Target, an HTH cro/C1-type domain-containing protein from Noviherbaspirillum: MTEVATFPNYDPNNLLNALIAHLGLSSDGALSRRLKIARDVLGAIRAGRIQVGGSMLLWIQEATGISVEELRRLMGDRRARYRLSVPVLIPRGAATN

Starting antibody Fv: VH: EVQLLESGGGLVQPGGSLRLSCAASGFTFSDYVMSWVRQAPGKGLEWVSAISPSGGSTYYADSVKGRFTISRDNSKNTLYLQMNSLRAEDTAVYYCAKVYYARLYWGQGTLVTVSS VL: DIQMTQSPSSLSASVGDRVTITCRASQSIDRAVNWYQQKPGKAPKLLIYAASNLQSGVPSRFSGSGSGTDFTLTISSLQPEDFATYYCQQTFTEYPYTFGQGTKVEIK

Modelled complex:
């Protein structure tokens, strides 16, 4: 069973949409090619089936120049201005509401 | 406010070496990819190198690969470019740049002249 | 590598003129283009990102357009301080970043 773990306002769509808009891309397909992240992985992230983990955030930072703090803030982590030190686990969102 | 101040440029003979420095302030230096871009006199812009926030990944243009080494000291908020085996075609103003969404925010530049 | 070709290489115009500079990519790059202004003796300054978005602090007389392979920077009413060289940059791929060769704008 794949669990979705998150902090209260977690929404990775805000991150992916911001990347698309600010990099001047037209689609998830273009983002997939730009970040070298498979399209079905991006789809799973949008659906909440997998989390954006720390290693993926470090890769996105390297590929785009956007700090991990800002990337977490885009996903809804208001505490992202503090140091990132651990991967964020995605909790069962629907089960807790 | 972002400020980038390059130094270490000068006149050097072919085959020589120089190390450029870029002092950064006004942002959390260790959070950002940094880059070097150069401009030969009267010519356009040429990307040279980039380095990940931790320094763990480095990238080079083919024209400098094997001769130049980018590095950073996050405790000193300083970016470096070690340039070895310099050639006349390396003559340029070298700009330090912060990278944000693949946008470049530039320092003032430092001139390197490779001439006998 | 993606090649970026600017035209014209240079132009002369009068204060108040509308100026258009173009940039062509060697392949389709969506809207992944930035524009920079470089005044003589100064570092480049970001004007436009993602083809059409105005960077904070840049006068509204500057605008950008285009998608795919053809991109345009427009200055709606040229001012004396717009004497500069303008560069496009593709951001569709990671490294290397590639720039157009530049367009020099001279004020008559």
């Amino acid at each position: 069973m794949t669990e979705v773990a998150t902090f209260p306002n977690y929404d990775p769509n805000n991150l992916l949409n911001a990347l698309i808009a600010h990099l001047g891309l037209s689609s998830d397909g273009a983002l997939s090619r730009r970040l070298k992240i498979a399209r079905d992985v991006l789809g799973a992230i949008r659906a909440g089936r997998i989390q954006v983990g720390g290693s993926m955030l470090l890769w996105i930072q390297e590929a785009t120049g956007i700090s991990v703090e800002e990337l977490r803030r885009l996903m809804g982590d208001r505490r992202a201005r503090y140091r990132l030190s651990v991967p964020v686990l995605i909790p069962r969102g629907a089960a807790t509401n | 406010e972002v400020q980038l101040l390059e130094s270490g440029g000068g006149l050097v003979q072919p085959g020589g070496s120089l190390r450029l420095s870029c002092a950064a302030s006004g942002f959390t230096f260790s959070d950002y990819v940094m880059s070097w871009v150069r401009q030969a006199p009267g010519k356009g812009l040429e990307w040279v190198s980039a380095i990940s926030p931790s320094g763990g990944s480095t990238y080079y243009a083919d024209s400098v690969k094997g001769r130049f080494t980018i590095s950073r000291d996050n405790s000193k908020n300083t970016l470096y470019l070690q340039m070895n085996s310099l050639r006349a075609e390396d003559t340029a103003v070298y700009y330090c740049a912060k990278v944000y969404y693949a946008r470049l925010y530039w320092g003032q530049g430092t001139l390197v002249t490779v001439s006998s | 590598d993606i090649q970026m070709t600017q035209s014209p290489s240079s132009l002369s115009a009068s204060v108040g003129d509308r100026v258009t500079i173009t940039c062509r990519a060697s392949q389709s790059i969506d809207r992944a283009v930035n524009w920079y202004q470089q005044k003589p003796g100064k570092a480049p300054k970001l004007l436009i990102y993602a083809a059409s978005n105005l960077q904070s602090g840049v006068p509204s007389r500057f605008s950008g357009s285009g998608s795919g392979t053809d991109f345009t920077l427009t200055i709606s009413s040229l001012q004396p301080e717009d004497f500069a060289t303008y560069y496009c940059q593709q951001t569709f791929t990671e490294y290397p970043y590639t720039f157009g060769q530049g367009t020099k704008v001279e004020i008559k």

H: and L: mark the antibody's heavy and light chains, each numbered sequentially. Anything without a prefix, such as H22 or L23, belongs to the target. All structures and changes in binding here are predictions, not measurements.

The site combines helical residues, including L19, H22, L23, R34, W59, Q61 to T64 and E70, with the loops at G24 to S26 and G65 to S67. CDR-H3 lies across the middle, CDR-H2 faces E62, and CDR-L1 follows the G24 loop. Each design is compared with the template, meaning the best sequence so far, initially the starting Fv.

The first design combines H:Y32F, H:R103V and L:F92Y. H:Y32 grazes G65, H:R103 hydrogen-bonds to H22, and L:F92 packs against L25. The combination is computed to be highly unfavorable, with no reliable pose. Valine cannot make the arginine's hydrogen bond, but any of the swaps could contribute.

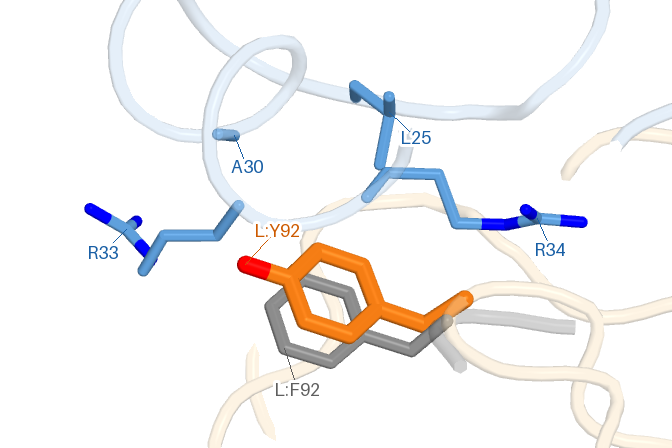
L:F92Y overlaid on the template pose near L25, A30, R33 and R34, with the old side chain gray, the new one orange and the target blue. Dashes in these pictures mark polar contacts in a single prediction; a bond that most other predictions lack is treated as absent in the text.

H:Y100D replaces a CDR-H3 tyrosine that both packs against E70 and hydrogen-bonds to it. This is predicted to impair binding severely, and the placement becomes uncertain. Aspartate probably lacks the reach and packing surface, and it brings negative charge toward a glutamate.

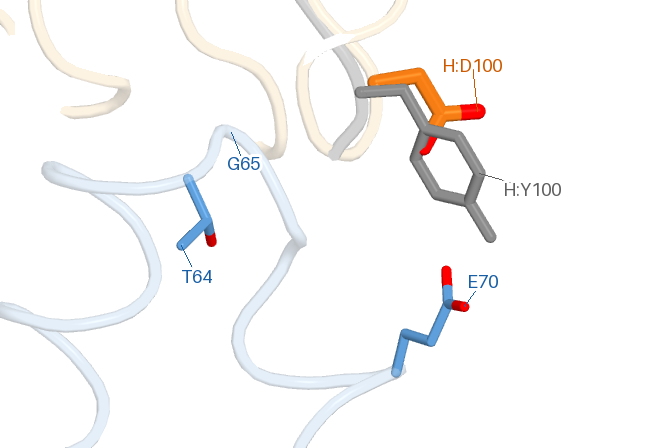
H:Y100D overlaid on the template pose, with T64, G65 and E70.

In CDR-L2, L:A50I enlarges an alanine that skims A21 through G24. The modelled interaction gets weaker. Isoleucine packs against H22 and G24, and L:F92 picks up A30, but the hydrogen bonds from H:A102 to T64 and H:R103 to H22 disappear. The added bulk seems to nudge CDR-H3 out of position.

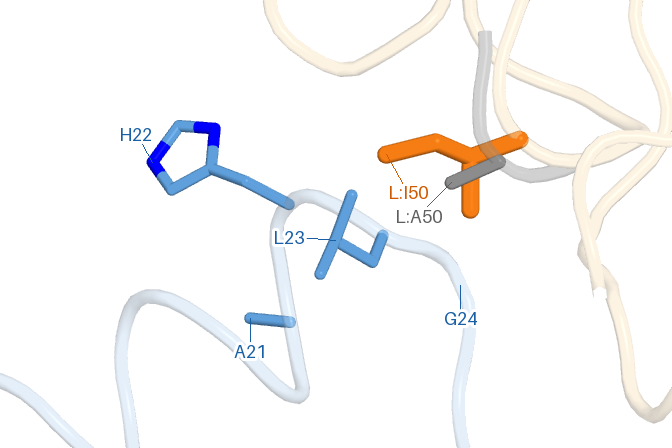
L:A50I beside A21, H22, L23 and G24.

Next come H:D31S, H:A102S and L:R31M together. H:D31 rests on S67 near the like-charged E69, H:A102 makes a backbone hydrogen bond with T64, and L:R31 packs and pairs backbones with G24. The set is computed to be favorable and becomes the template.

H:S31 keeps S67 without the charge conflict, H:S102 bonds to R34 in place of T64, and L:M31 preserves the G24 contacts. Nearby, the E62 bond passes from H:S57 to H:S52, and L:T91 loses its bond to R34. Reduced repulsion and the serine's new bond are plausible reasons, though no swap can be credited individually.

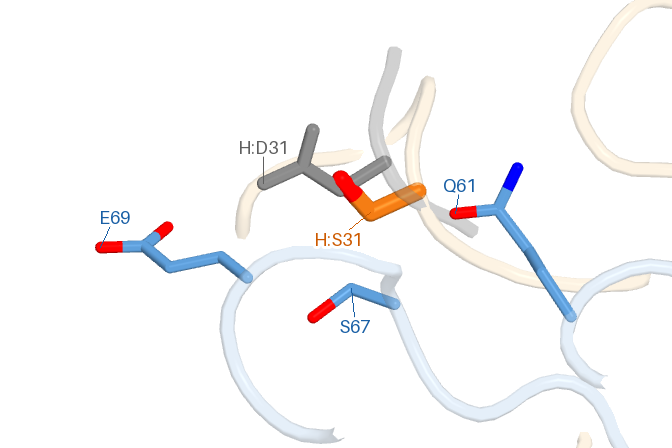
H:D31S with Q61, S67 and E69.

L:Y49H changes a framework tyrosine that only brushes H22. It is predicted to impair binding. Histidine touches H22 just as lightly, while H:S52 loses its bond to E62. The local contacts offer no clear explanation.

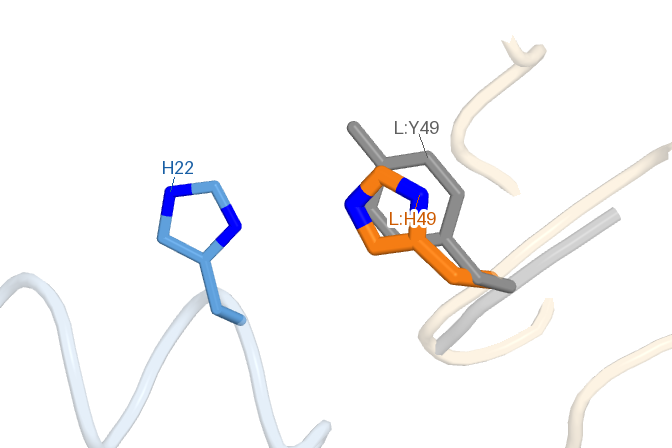
L:Y49H next to H22.

Another design combines H:Y32F, H:S54V and H:S102T. The first two positions lightly touch G65 and E62, respectively, and H:S102 bonds to R34. The modelled interaction gets weaker. H:F32 still grazes G65, H:V54 has no lasting contact, and H:T102 trades R34 for the T64 backbone. H:S57 and L:T91 regain their bonds, while H:S31, H:S52 and H:P53 lose contacts. Threonine's extra methyl may hinder bonding to R34, but its effect is not isolated.

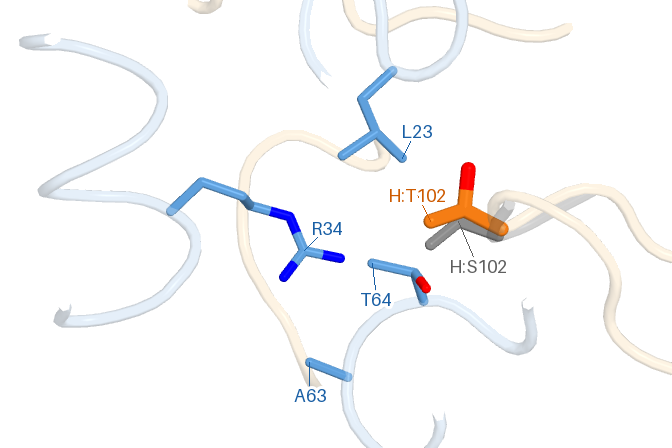
H:S102T with L23, R34, A63 and T64, the template overlaid on the new pose.

H:R103N shortens the residue that hydrogen-bonds to H22. This swap is computed to be unfavorable. Asparagine finds no stable partner, suggesting that polarity is insufficient here without arginine's reach.

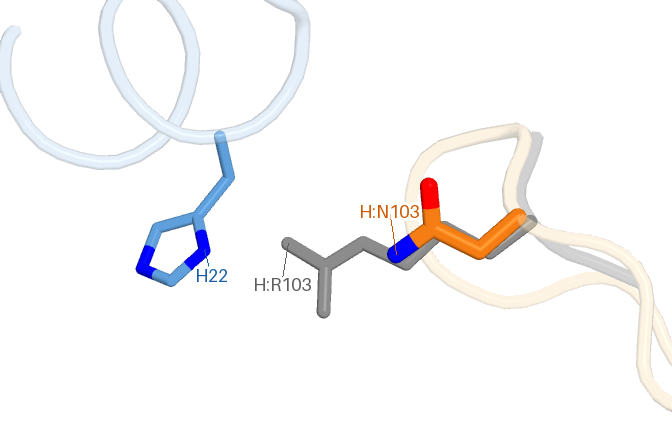
H:R103N and the target's H22.

L:D30G removes a CDR-L1 side chain at a position that packs against L25 and S26 and hydrogen-bonds to both the side chain and backbone of S26. The modelled interaction gets much weaker, leaving no dependable pose. Glycine has no carboxylate to accept those bonds and may also loosen the loop.

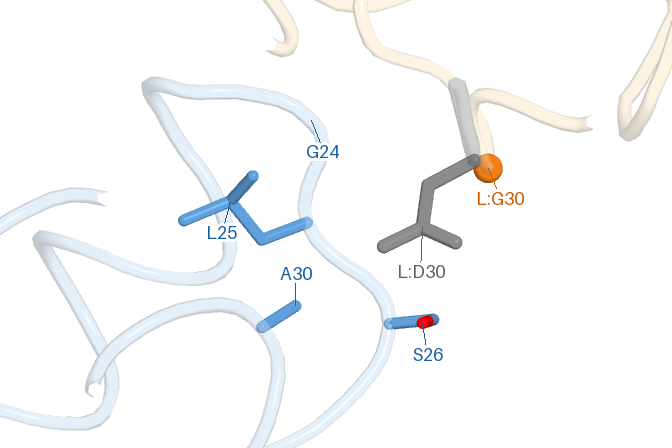
L:D30G with G24, L25, S26 and A30.

H:Y100H, H:R103Y and L:T91E go in together. H:Y100 packs against I66 and bonds to E70, H:R103 bonds to H22, and L:T91 sits at the edge of L23 and R34. They are predicted to impair binding greatly, and no convincing arrangement emerges. Disturbing both CDR-H3 contacts may outweigh any attraction between the new glutamate and R34.

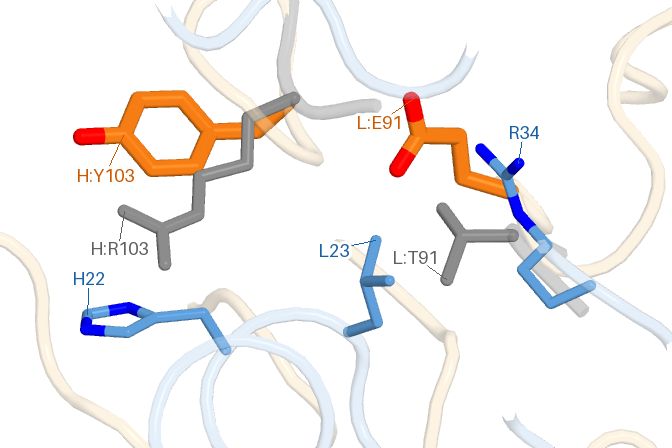
L:T91E and H:R103Y overlaid on the template pose, with H22, L23 and R34.

L:I29N alters a residue in only marginal contact with G24. The swap is computed to be strongly unfavorable. Asparagine makes no persistent target contact. L:D30 gains A30 packing and a salt bridge to R33, and H:S102 gains the T64 backbone, but H:S31, H:S52 and H:P53 lose contacts. Position 29 commonly anchors CDR-L1 in the antibody's core, so a polar residue may reshape the loop.

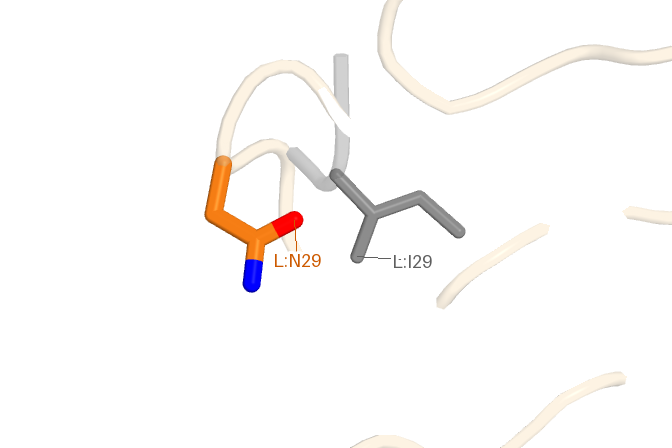
L:I29N with the template overlaid on the new pose and no target residue near enough to draw.

The next swaps are H:Y32A, H:S57Y and L:M31N. H:Y32 grazes G65, H:S57 grazes E62, and L:M31 packs and pairs backbones with G24. The modelled interaction gets far weaker and the pose is unresolved. Crowding at E62 or lost support within CDR-H1 could be responsible, as could the shorter L:31 side chain.

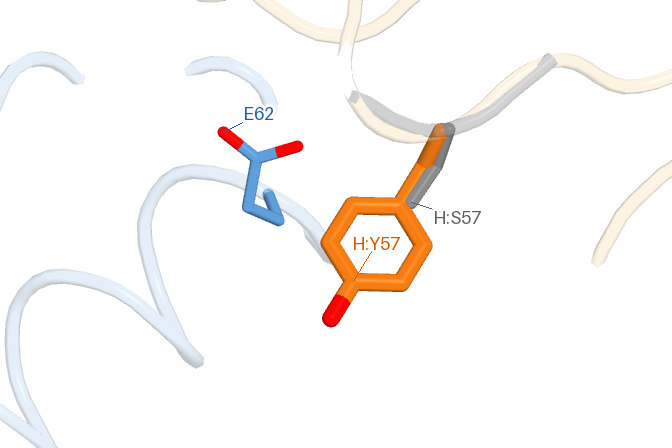
H:S57Y overlaid on the template pose beside E62.

L:A50W returns to the alanine lightly touching A21, H22 and G24. It is predicted to impair binding heavily, with no trustworthy pose. Together with the isoleucine result, this suggests a tight space where more bulk costs more.

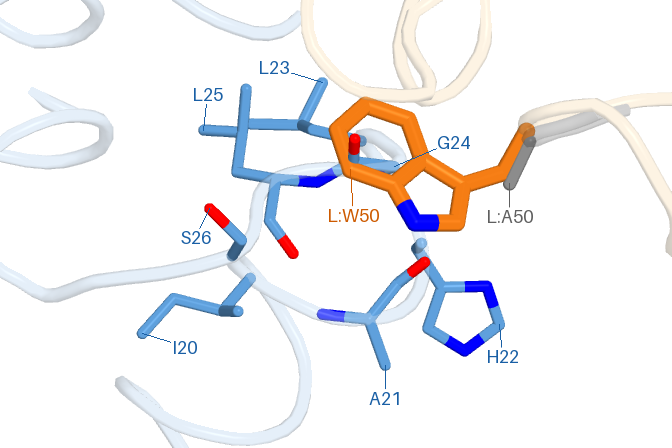
L:A50W overlaid on the template pose, with I20 through S26.

H:Y101Q, L:D30S and L:F92Q form the following design. H:Y101 packs among L19, H22, L23 and I66 and pairs backbones with T64, while L:D30 bonds to S26 and L:F92 rests on L25. The result is computed to be very unfavorable, and the Fv cannot be placed with confidence. Glutamines are probably poor substitutes for aromatic rings on these hydrophobic surfaces, though the missing aspartate may also matter.

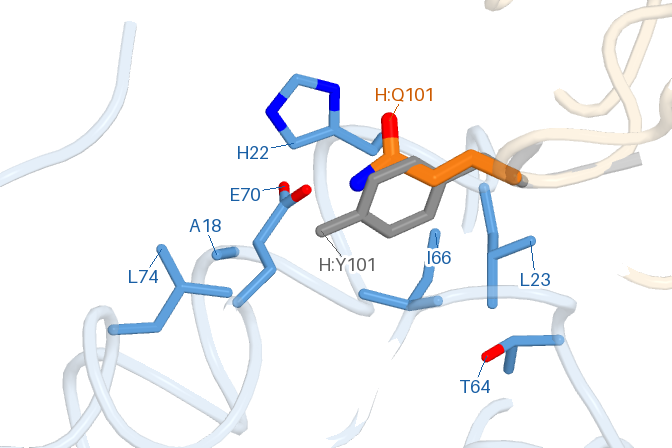
H:Y101Q overlaid on the template pose, with H22, L23, T64, I66 and neighboring residues.

In CDR-L3, L:E94M replaces a glutamate that packs against R34 in the current template. This is predicted to improve binding greatly, and the design becomes the template.

Methionine packs against W59, E62 and A63. H:S57 and H:Y59 gain hydrogen bonds to E62 and H:V33 packs against it, while H:S31, H:S52 and H:P53 give up some contacts. A flexible nonpolar chain likely suits the tryptophan and alanine surface, and removing a negative charge near E62 may help too.

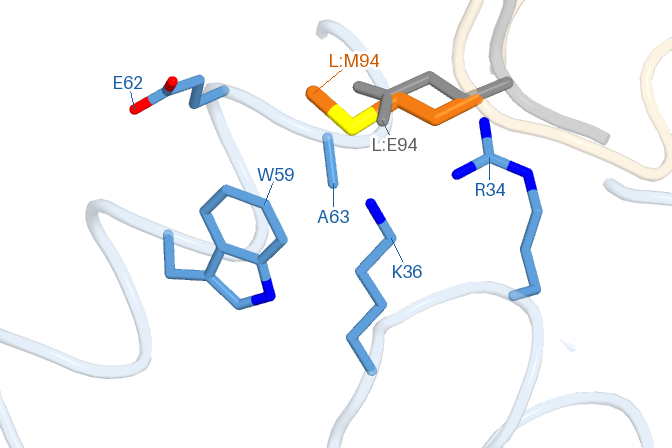
L:E94M with R34, K36, W59, E62 and A63.

H:S31D, H:R103S and L:M94T are then applied. H:S31 skims Q61 and S67, H:R103 bonds to H22, and L:M94 covers W59, E62 and A63. The modelled interaction gets weaker. H:D31 packs on S67 but is again near E69, and H:S103 has no stable contact. L:T94 bonds to R34 and keeps A63 but leaves W59 and E62, while H:Y101 loses L19 and L23. The new bonds apparently fail to offset the combined losses.

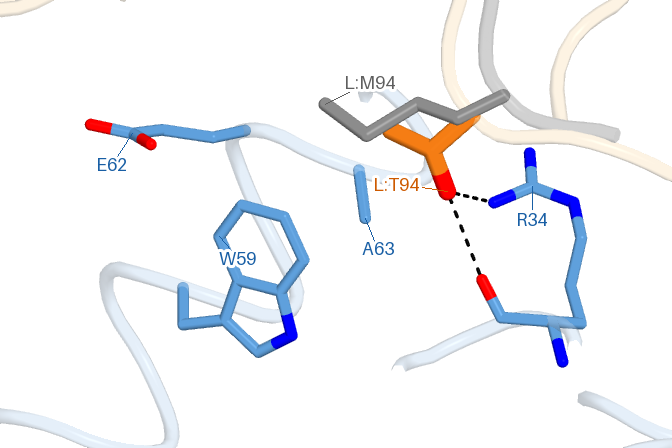
L:M94T with R34, W59, E62 and A63.

H:Y32P, H:K98V and L:D30P are introduced together. H:Y32 brushes G65 and S67, H:K98 has no consistent target contact, and L:D30 holds L25 and S26. The combination is computed to be highly unfavorable and yields no reliable pose. Proline cannot reproduce the aspartate's side-chain bonds, and the swaps may also distort their loops.

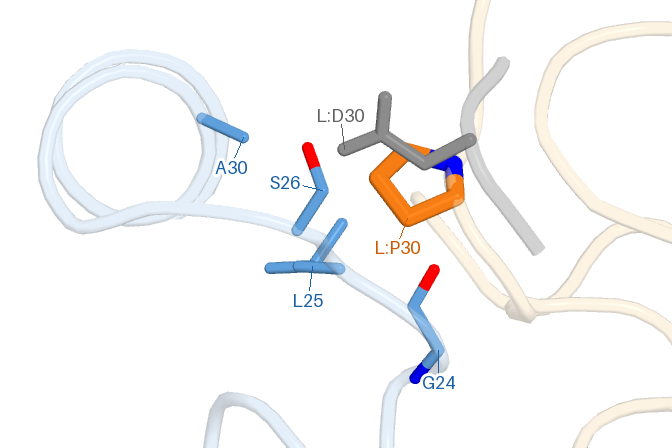
L:D30P overlaid on the template pose, with G24, L25, S26 and A30.

The best design overall carries H:D31S, H:A102S, L:R31M and L:E94M. Its interface is modelled with confidence, and its predicted binding is much stronger than that of the starting Fv.

Final sequence: VH: EVQLLESGGGLVQPGGSLRLSCAASGFTFSSYVMSWVRQAPGKGLEWVSAISPSGGSTYYADSVKGRFTISRDNSKNTLYLQMNSLRAEDTAVYYCAKVYYSRLYWGQGTLVTVSS VL: DIQMTQSPSSLSASVGDRVTITCRASQSIDMAVNWYQQKPGKAPKLLIYAASNLQSGVPSRFSGSGSGTDFTLTISSLQPEDFATYYCQQTFTMYPYTFGQGTKVEIK

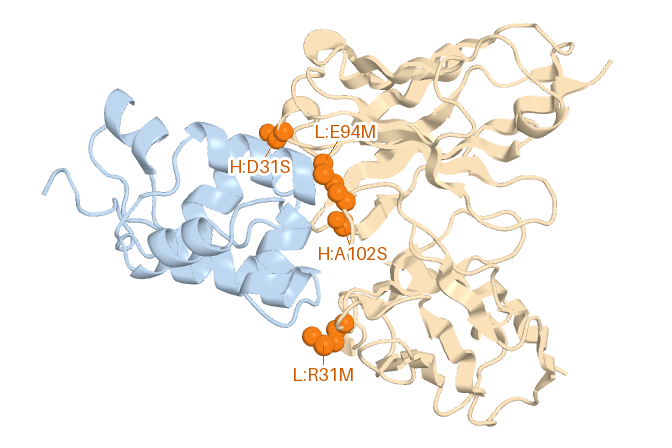
The final complex, with the target pale blue, the antibody pale orange and the changed side chains as orange spheres.

For this target, the predictions favor a long nonpolar side chain at L:94 against W59 and A63, tyrosine at H:100 for E70, arginine at H:103 to reach H22, and aspartate at L:30 for S26. Each has support from a single-swap design.

Other preferences rest on contacts and combined swaps. These are aromatics at H:101 against L19, L23 and I66 and at L:92 against L25, a serine at H:102 bonding to both R34 and the T64 backbone, and hydroxyls at H:57 and H:59 for E62. A neutral H:31 and backbone pairing of L:31 and L:32 with G24 complete the pattern.

The predictions also favor keeping L:A50 small and retaining L:I29 and L:Y49, although all three touch the target only lightly. They argue against acidic side chains facing E62, E69 or E70, extra bulk beside H22 and G24, and short replacements for the residues that reach H22 and E70.